Side-chain changes in a minibinder against a Microbacteriaceae polyketide cyclase/dehydrase

The starting design was a 68-residue helical minibinder that could not be placed with confidence on its target, a polyketide cyclase/dehydrase from Microbacteriaceae. All structures and binding effects here were computed rather than measured, so they may be mistaken.

Target sequence: MIAEREERAATSRWERRVVVDATVRHPVEAVFPYLSDPTRWHDFAPAVAFRAQIDHGPPRVGTRWMATDRIGPFRIHFIDTLDLLDEGRRVVWLSSAPWNSRVEYACVGSGAQTRIRAEYSGKLSGSLRWQLGWMPDLATHWILAQDFRRLDRLLTERARAAGRWQGRHPPAEAGAEATHEG

Starting binder: DKNYDDEEKNQFAFLLVFGNLIIEYKKQGLNGSEIVDEIAKLASEKYGVEVDQEEHAKWKEFLKEVLK

Folding the sequences together gives this model.
């Protein structure tokens, strides 16, 4: 297991290309499930058309998702693989060809906030992309930053809906407020 | 603004993701419409990428205007 992981890293020659640091104004328990569940990505990442789990059972390292991204007129089909899952702290995704990429999300919770560090890495052995490749890296940086802003907004909207939902749930408490009518 | 136009974001994403290819094809003398065709051909032949016909025509016009 450890030796296989170390060999994979050595032979893959992943080069870190992009780092995004963002703050989402929600606790890590609310944030991390969105980063670790590909079926939720379309809710805040517009380029994600869908993800559908291939392997049966609860997700684990090695679990794969059938993936489609939409960029301009194109639908790009590939496989996402869960490569590391440290619940509430880190998750790593590998995307197959044509992306050939690795994305790590690392989270640090601080009360009602979560700091996210996203690290996008690509393979050095892709011959063409990549000495002229600063524009795809710029795109990746911009896309991830926007996705985190959307995630922050999404969680805020859901928290407001939950607050309104809670306010209507206990009629007995509403009755108690009525008895305090001055 | 709190709600960005998804189309505008997709346009920016397209330009950024394919920016190096767009620049390279422009150096070869292709116009924006021809560039979209070449990217579509490469993506389809090499990766089996699907192209929506209506979207393809729309994006040819878009890139033609951007690179005018």
């Amino acid at each position: 297991m450890i030796a296989e992981r170390e060999e994979r890293a050595a032979t893959s020659r992943w080069e870190r290309r992009v780092v995004v640091d963002a703050t989402v104004r929600h606790p890590v328990e609310a944030v991390f499930p969105y980063l670790s569940d590909p079926t939720r990505w379309h809710d805040f990442a517009p380029a994600v058309a869908f993800r559908a789990q291939i392997d049966h059972g609860p997700p684990r390292v090695g679990t794969r998702w059938m993936a489609t991204d939409r960029i301009g007129p194109f639908r790009i089909h590939f496989i996402d693989t869960l490569d590391l899952l440290d619940e509430g702290r880190r998750v790593v995704w590998l995307s197959s060809a044509p992306w050939n990429s690795r994305v790590e999300y690392a989270c640090v919770g601080s009360g009602a906030q979560t700091r996210i560090r996203a690290e996008y890495s690509g393979k050095l052995s892709g011959s063409l992309r990549w000495q002229l490749g600063w524009m795809p890296d710029l795109a990746t940086h911009w896309i991830l930053a926007q996705d985190f802003r959307r995630l922050d907004r999404l969680l805020t909207e859901r928290a407001r809906a939950a607050g309104r939902w809670q306010g209507r749930h206990p009629p007995a408490e509403a009755g108690a407020e009525a008895t305090h009518e001055g | 603004d709190k709600n960005y136009d998804d189309e505008e974001k997709n346009q920016f994403a397209f330009l950024l993701v394919f920016g190096n290819l767009i620049i390279e094809y422009k150096k070869q003398g292709l116009n924006g419409s021809e560039i979209v065709d070449e990217i579509a051909k490469l993506a389809s032949e090499k990766y089996g990428v699907e192209v929506d016909q209506e979207e393809h025509a729309k994006w040819k016009e878009f890139l033609k205007e951007v690179l005018k």

Mutations always refer to the binder. Each variant was built on, and compared with, the best design up to that point, called the current lead.

1. Our model estimated that W59H boosted binding greatly. The binder now took a defined pose, with H59 in helix 3 resting on the target's G72 and P73. The smaller ring may have fitted this loop more easily than tryptophan, though there was no reliable earlier pose to compare. This became the current lead.

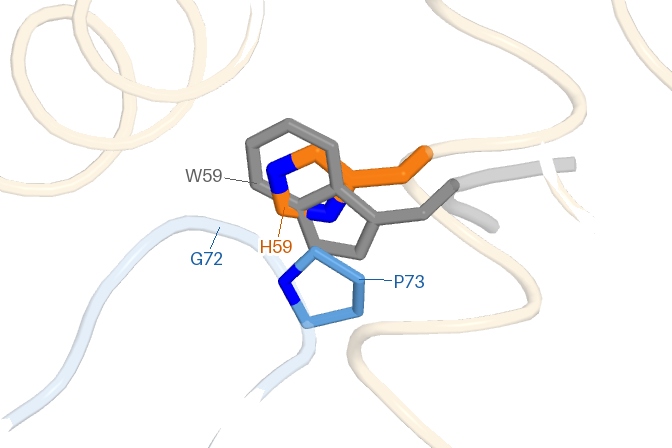
W59H beside target G72 and P73, with the old side chain gray, the new one orange and target residues blue. Here and below, any dashes link polar atoms that lie close in one sampled model; the text follows the consensus of the predictions, so the two can differ.

2. Next came L16M, and predicted affinity was roughly maintained. In helix 1, L16 had touched target A139 and W142, whereas methionine touched L138 and A139. Binder K9 also gained a hydrogen bond to target Q146. It looked like an even trade of hydrophobic contacts, and L16 stayed.

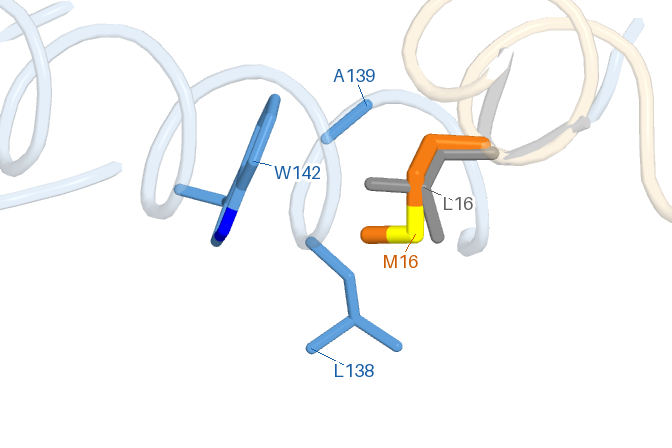
L16M with target L138, A139 and W142.

3. The binder was changed by K9D/L16Y/I39F/E50Q, and the predicted outcome was a steep decline. Binder K9 and L16 had lain against target W142, binder I39 against target F74, and binder E50 had hydrogen-bonded to target R75 and H77. No reliable pose remained, so the damage could not be traced to one mutation. The set was dropped.

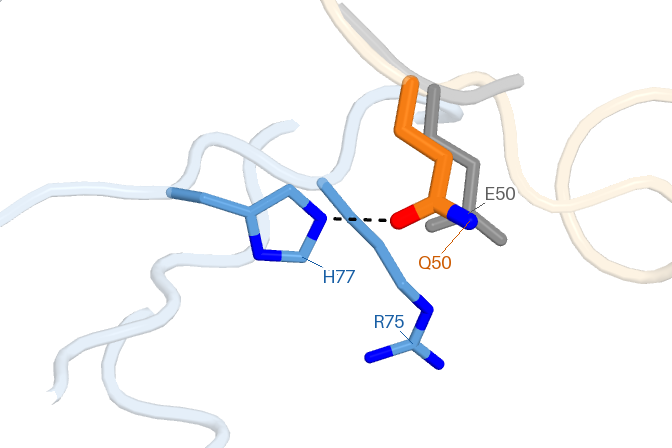
E50Q with target R75 and H77.

4. With F18I, binding was expected to decrease sharply relative to the current lead. F18 in helix 1 had packed against target F74, while isoleucine made no lasting target contact. The shorter, beta-branched side chain probably could not reach that ring. A new contact between binder A13 and target I143 did not compensate, and F18 was kept.

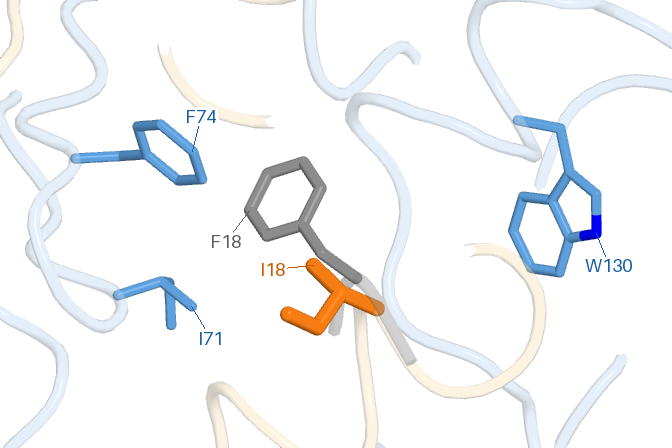
F18I with target I71, F74 and W130.

5. The binder was altered by N10Q/F12L/L16D/V49L, and its modelled grip loosened greatly. The pose shifted, and binder residue 12 moved from target W142 to P46. Binder D16 hydrogen-bonded to target W142 and formed a salt bridge with R150, but lost leucine's contact with A139. Putting a charge on a hydrophobic patch may have been costly, though it was not tested alone. None of the four was kept.

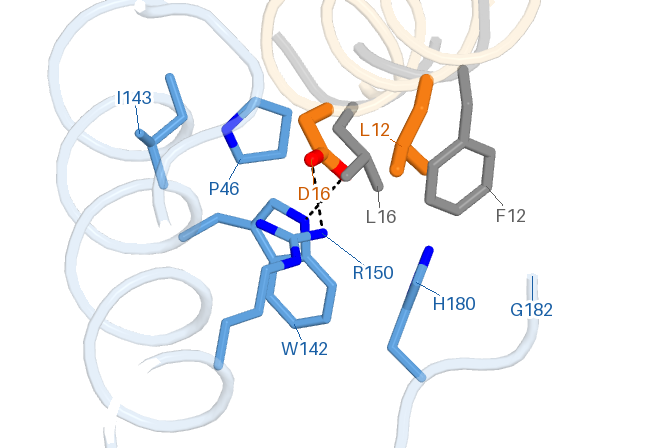
L16D and F12L near target P46, W142, I143 and R150, with the old binder laid onto the new pose.

6. For F14R, the model expected binding to fall steeply. F14 in helix 1 had covered target G72 and P73, and with arginine the binder could no longer be placed reliably. Glycine and proline offer a surface that plausibly suits an aromatic ring better than a flexible, charged chain. F14 stayed.

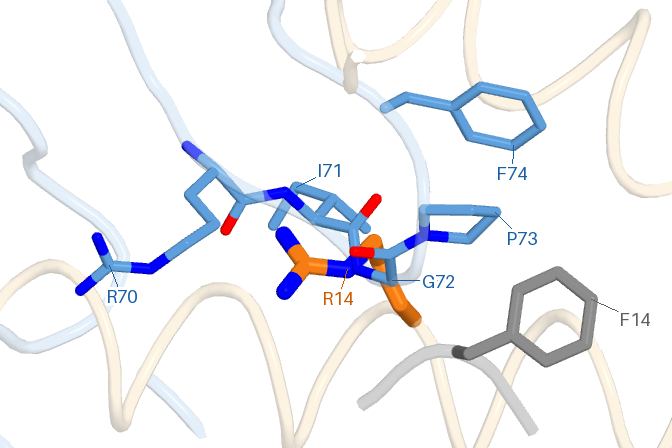
F14R laid onto the earlier design's pose, beside target R70 through F74.

7. Our model estimated that V49Q diminished binding severely. From a binder loop, valine had contacted target F74 and I76. Glutamine still reached I76 and added a hydrogen bond to the target's H77 backbone, but left F74. The polar bond apparently could not repay the lost hydrophobic packing, so V49 remained.

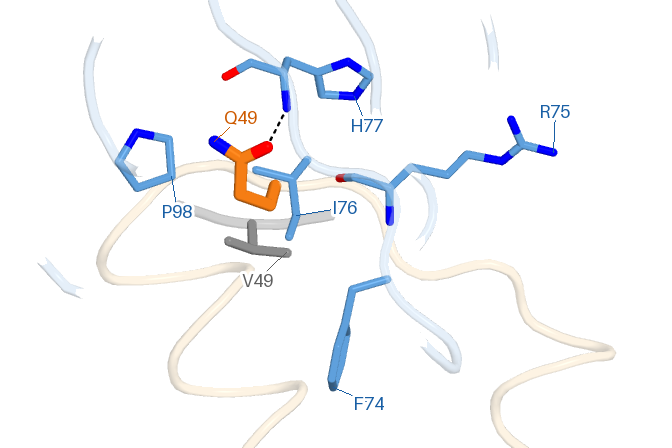
V49Q with target F74, I76 and H77.

8. V51E followed, with computed affinity about the same. This loop valine had touched target F74, and glutamate touched both P73 and F74, perhaps through its methylene groups. Elsewhere, binder K9 gained contacts with target Q146 and R150, while binder E50 stopped packing against target R75. The current lead was unchanged.

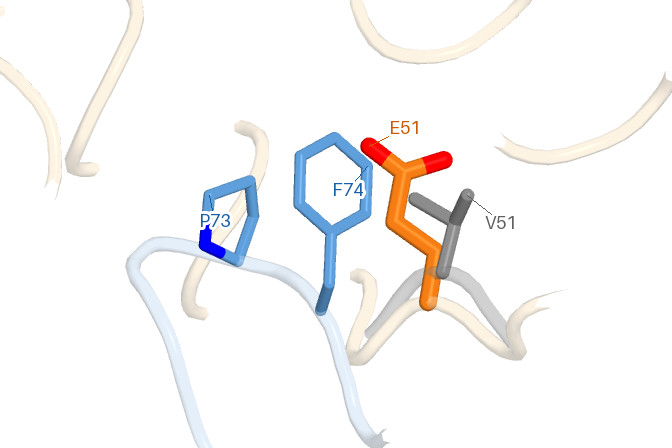
V51E with target P73 and F74.

9. The change was K9E/V17Y/F18L/H59T, and the predicted result was essentially no difference. Binder E9 turned a like-charge approach to target R150 into a salt bridge, but sat near target D147. Binder Y17 spread over more of the target, including W99 and W134, while binder residues 18 and 40 lost target F74, and T59 retained only target P73. Gains and losses may have cancelled, and the set was not adopted.

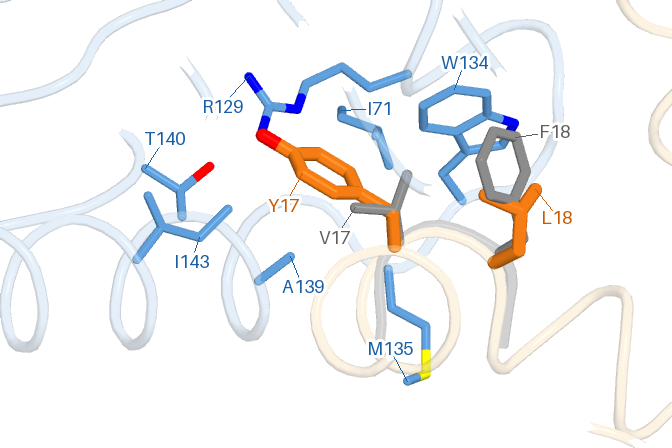
V17Y and F18L with target I71, F74, W134, M135, A139 and I143.

10. Once F12V/E50I was introduced, binding was expected to stay about level with the current lead. Binder V12 still reached target W142. Binder I50 lost glutamate's hydrogen bond to target H77 and its packing against R75, but kept the backbone bond to R75. Those side-chain contacts therefore seemed dispensable. The current lead stood.

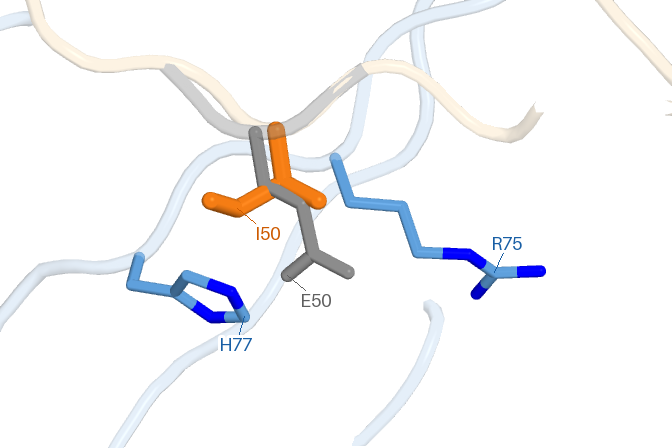
E50I with target R75 and H77.

11. E24K altered the binder, and its predicted grip tightened. Neither residue at this helix 1 position made a persistent target contact, so direct contacts did not explain the gain. Elsewhere, binder D6 met target P46, binder L16 reached target L138, and binder Y47 hydrogen-bonded to the target's L128 backbone. K24 joined H59 in the current lead.

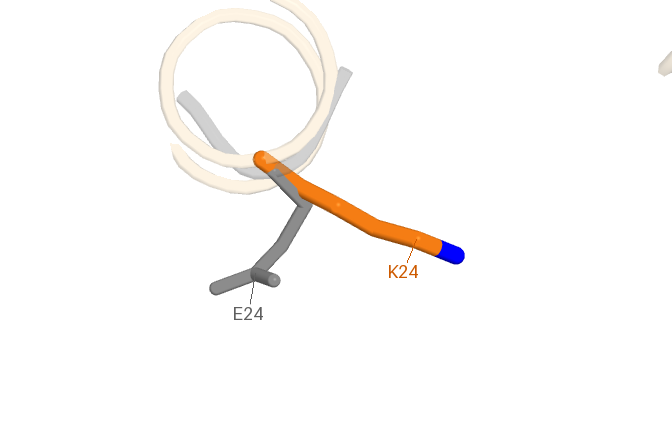
E24K, with no target residue close enough to draw.

12. For F12I/F18N/N20G/H56A, the model expected binding to fall. Binder F18 had packed against target F74 and L132, whereas asparagine only grazed F74 and W134. Binder G20 gave up contacts with target L132 and M135, and binder Y47 lost its hydrogen bonds to target S127 and L128. These losses, or glycine's tendency to destabilize helices, could have contributed. The variant was set aside.

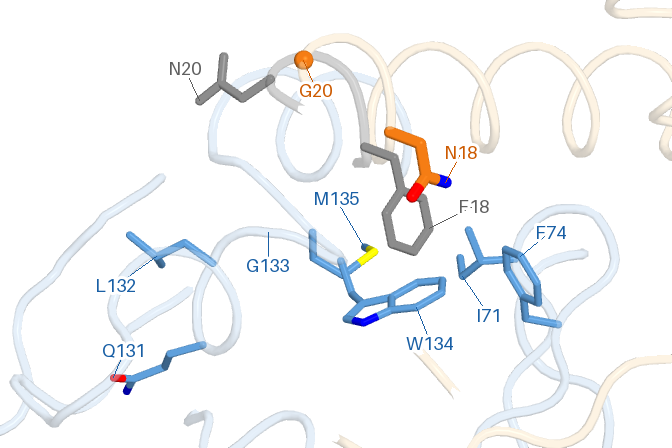
N20G and F18N with target F74, L132, W134 and M135.

13. Our model estimated that A40M weakened binding considerably. Both residues at this helix 2 position contacted target F74, and binder D5 even gained a salt bridge to target R150, so the contacts left the drop unexplained. One possibility was crowding, in a space that suited only a methyl group. A40 was retained.

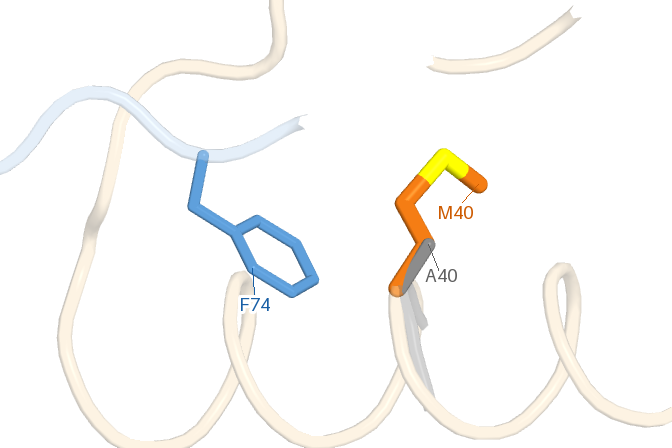
A40M with target F74.

14. Next was F12V/A43M, and predicted affinity improved. In helix 2, A43 had touched only target F74, while methionine spanned F74 and L128. Binder V12 stayed on target W142, and binder D5 paired with target R150. Since F12V had appeared in a neutral variant, methionine's longer reach was a plausible cause, but it was never isolated. Both mutations were carried forward.

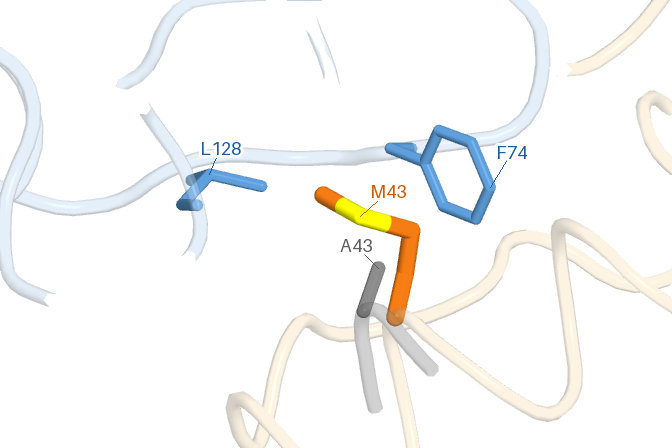
A43M with target F74 and L128.

15. The binder received K2R/D5Q/K9I/F14Q, and the computed outcome was a large decline. Along helix 1, Q5 lost the salt bridge to target R150, I9 gave up target Q146 and R150, and Q14 kept target G72 but lost P73. That last loss echoed F14R in suggesting a need for the ring, although the other mutations could have shared the blame. All four were discarded.

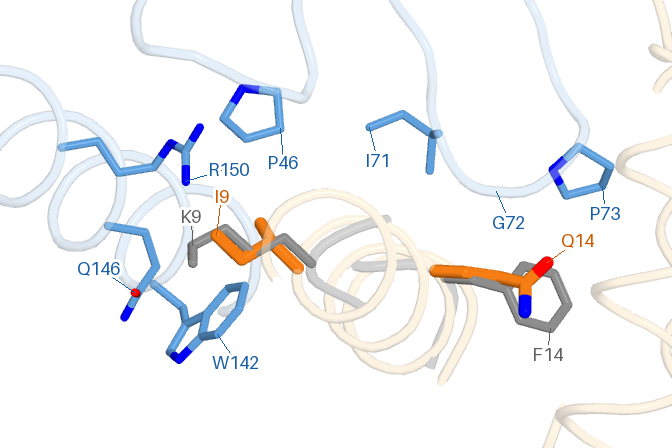
K9I and F14Q with target P46, G72, P73, W142, Q146 and R150.

16. With V12M/N20F/V49I/D52K in place, binding was expected to increase over the current lead. Binder F20 exchanged asparagine's hydrogen bond to the target's L132 backbone for packing across G133, W134 and M135. Binder M12 and I49 stayed on target W142 and F74, respectively. Binder K52 replaced a salt bridge to target R75 with packing and preserved the backbone bond to target P73. Broader nonpolar coverage may have helped, but the credit belonged to the set, which became the current lead.

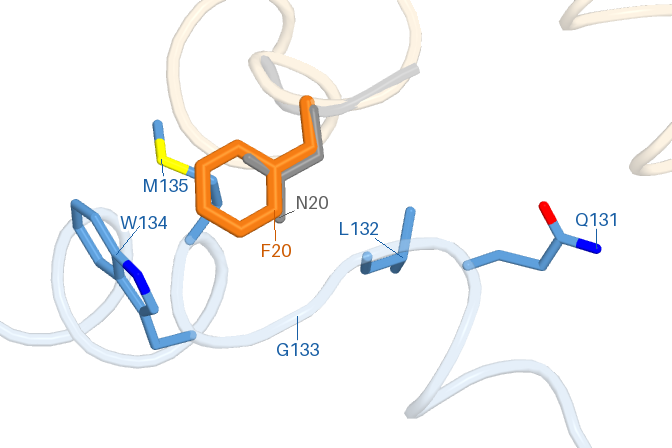
N20F with target Q131 through M135.

17. The binder was modified by F20V/L42E, which loosened its modelled grip. Binder V20 still touched target W134 and M135 but no longer G133. In helix 2, L42 had leaned on target Q131, while glutamate found no stable partner on the target. Both mutations thinned the packing along one stretch, so either could have been responsible. Neither was kept.

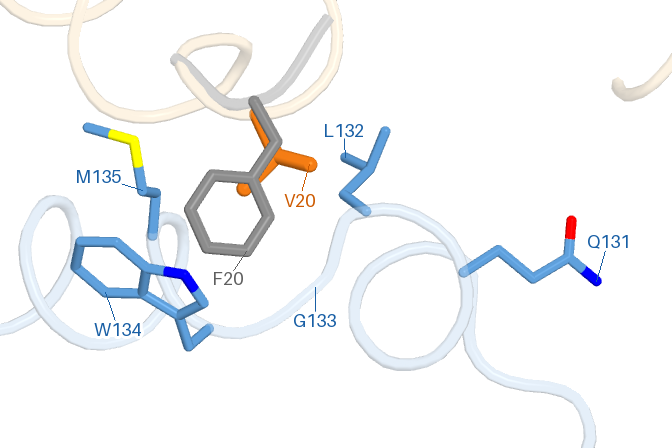
F20V with target Q131 through M135.

18. For Y47A, the model expected binding to drop. This helix 2 tyrosine had rested against target S127, L128 and Q131, hydrogen-bonding to S127 and the L128 backbone. Alanine kept only the packing against L128. Tyrosine's combination of a broad ring and a hydroxyl probably suited this partly polar patch, and Y47 stayed.

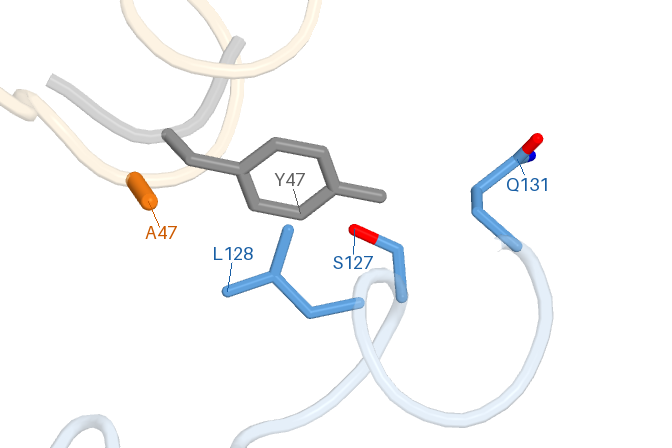
Y47A with target S127, L128 and Q131.

The best design overall was variant 16, which carried F12M/N20F/E24K/A43M/V49I/D52K/W59H relative to the start and was predicted to bind far better.

Final binder: DKNYDDEEKNQMAFLLVFGFLIIKYKKQGLNGSEIVDEIAKLMSEKYGIEVKQEEHAKHKEFLKEVLK

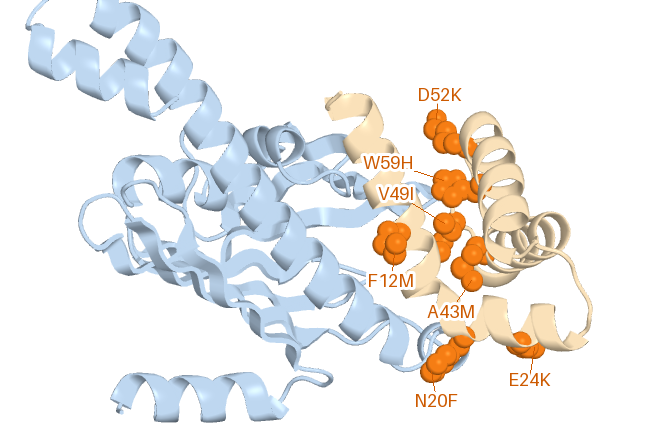
The final complex, with the target pale blue, the binder pale orange and side chains that differ from the start as orange spheres.

The predictions favored a binder that enclosed target F74 in hydrophobic side chains of the appropriate size: aromatic F18, small A40, longer M43 and aliphatic I49, supported by I39 and V51. The target's G72 and P73 were covered by binder F14 and H59, with histidine much preferred to tryptophan. Binder positions 50 and 52 supplied backbone hydrogen bonds that survived changes of side chain.

Around that center, the favored design laid F20, L42 and Y47 along the target's S127 to M135 stretch, with tyrosine adding hydrogen bonds. Nonpolar residues at binder positions 12 and 16 faced the target's L138 to W142 patch and allowed some variation. The clearest things to avoid were a charge replacing the ring at binder position 14, a shorter branched residue at 18, bulk at 40 and a polar residue at 49. A new hydrogen bond or salt bridge was no assurance of better predicted binding when hydrophobic packing was lost along the way.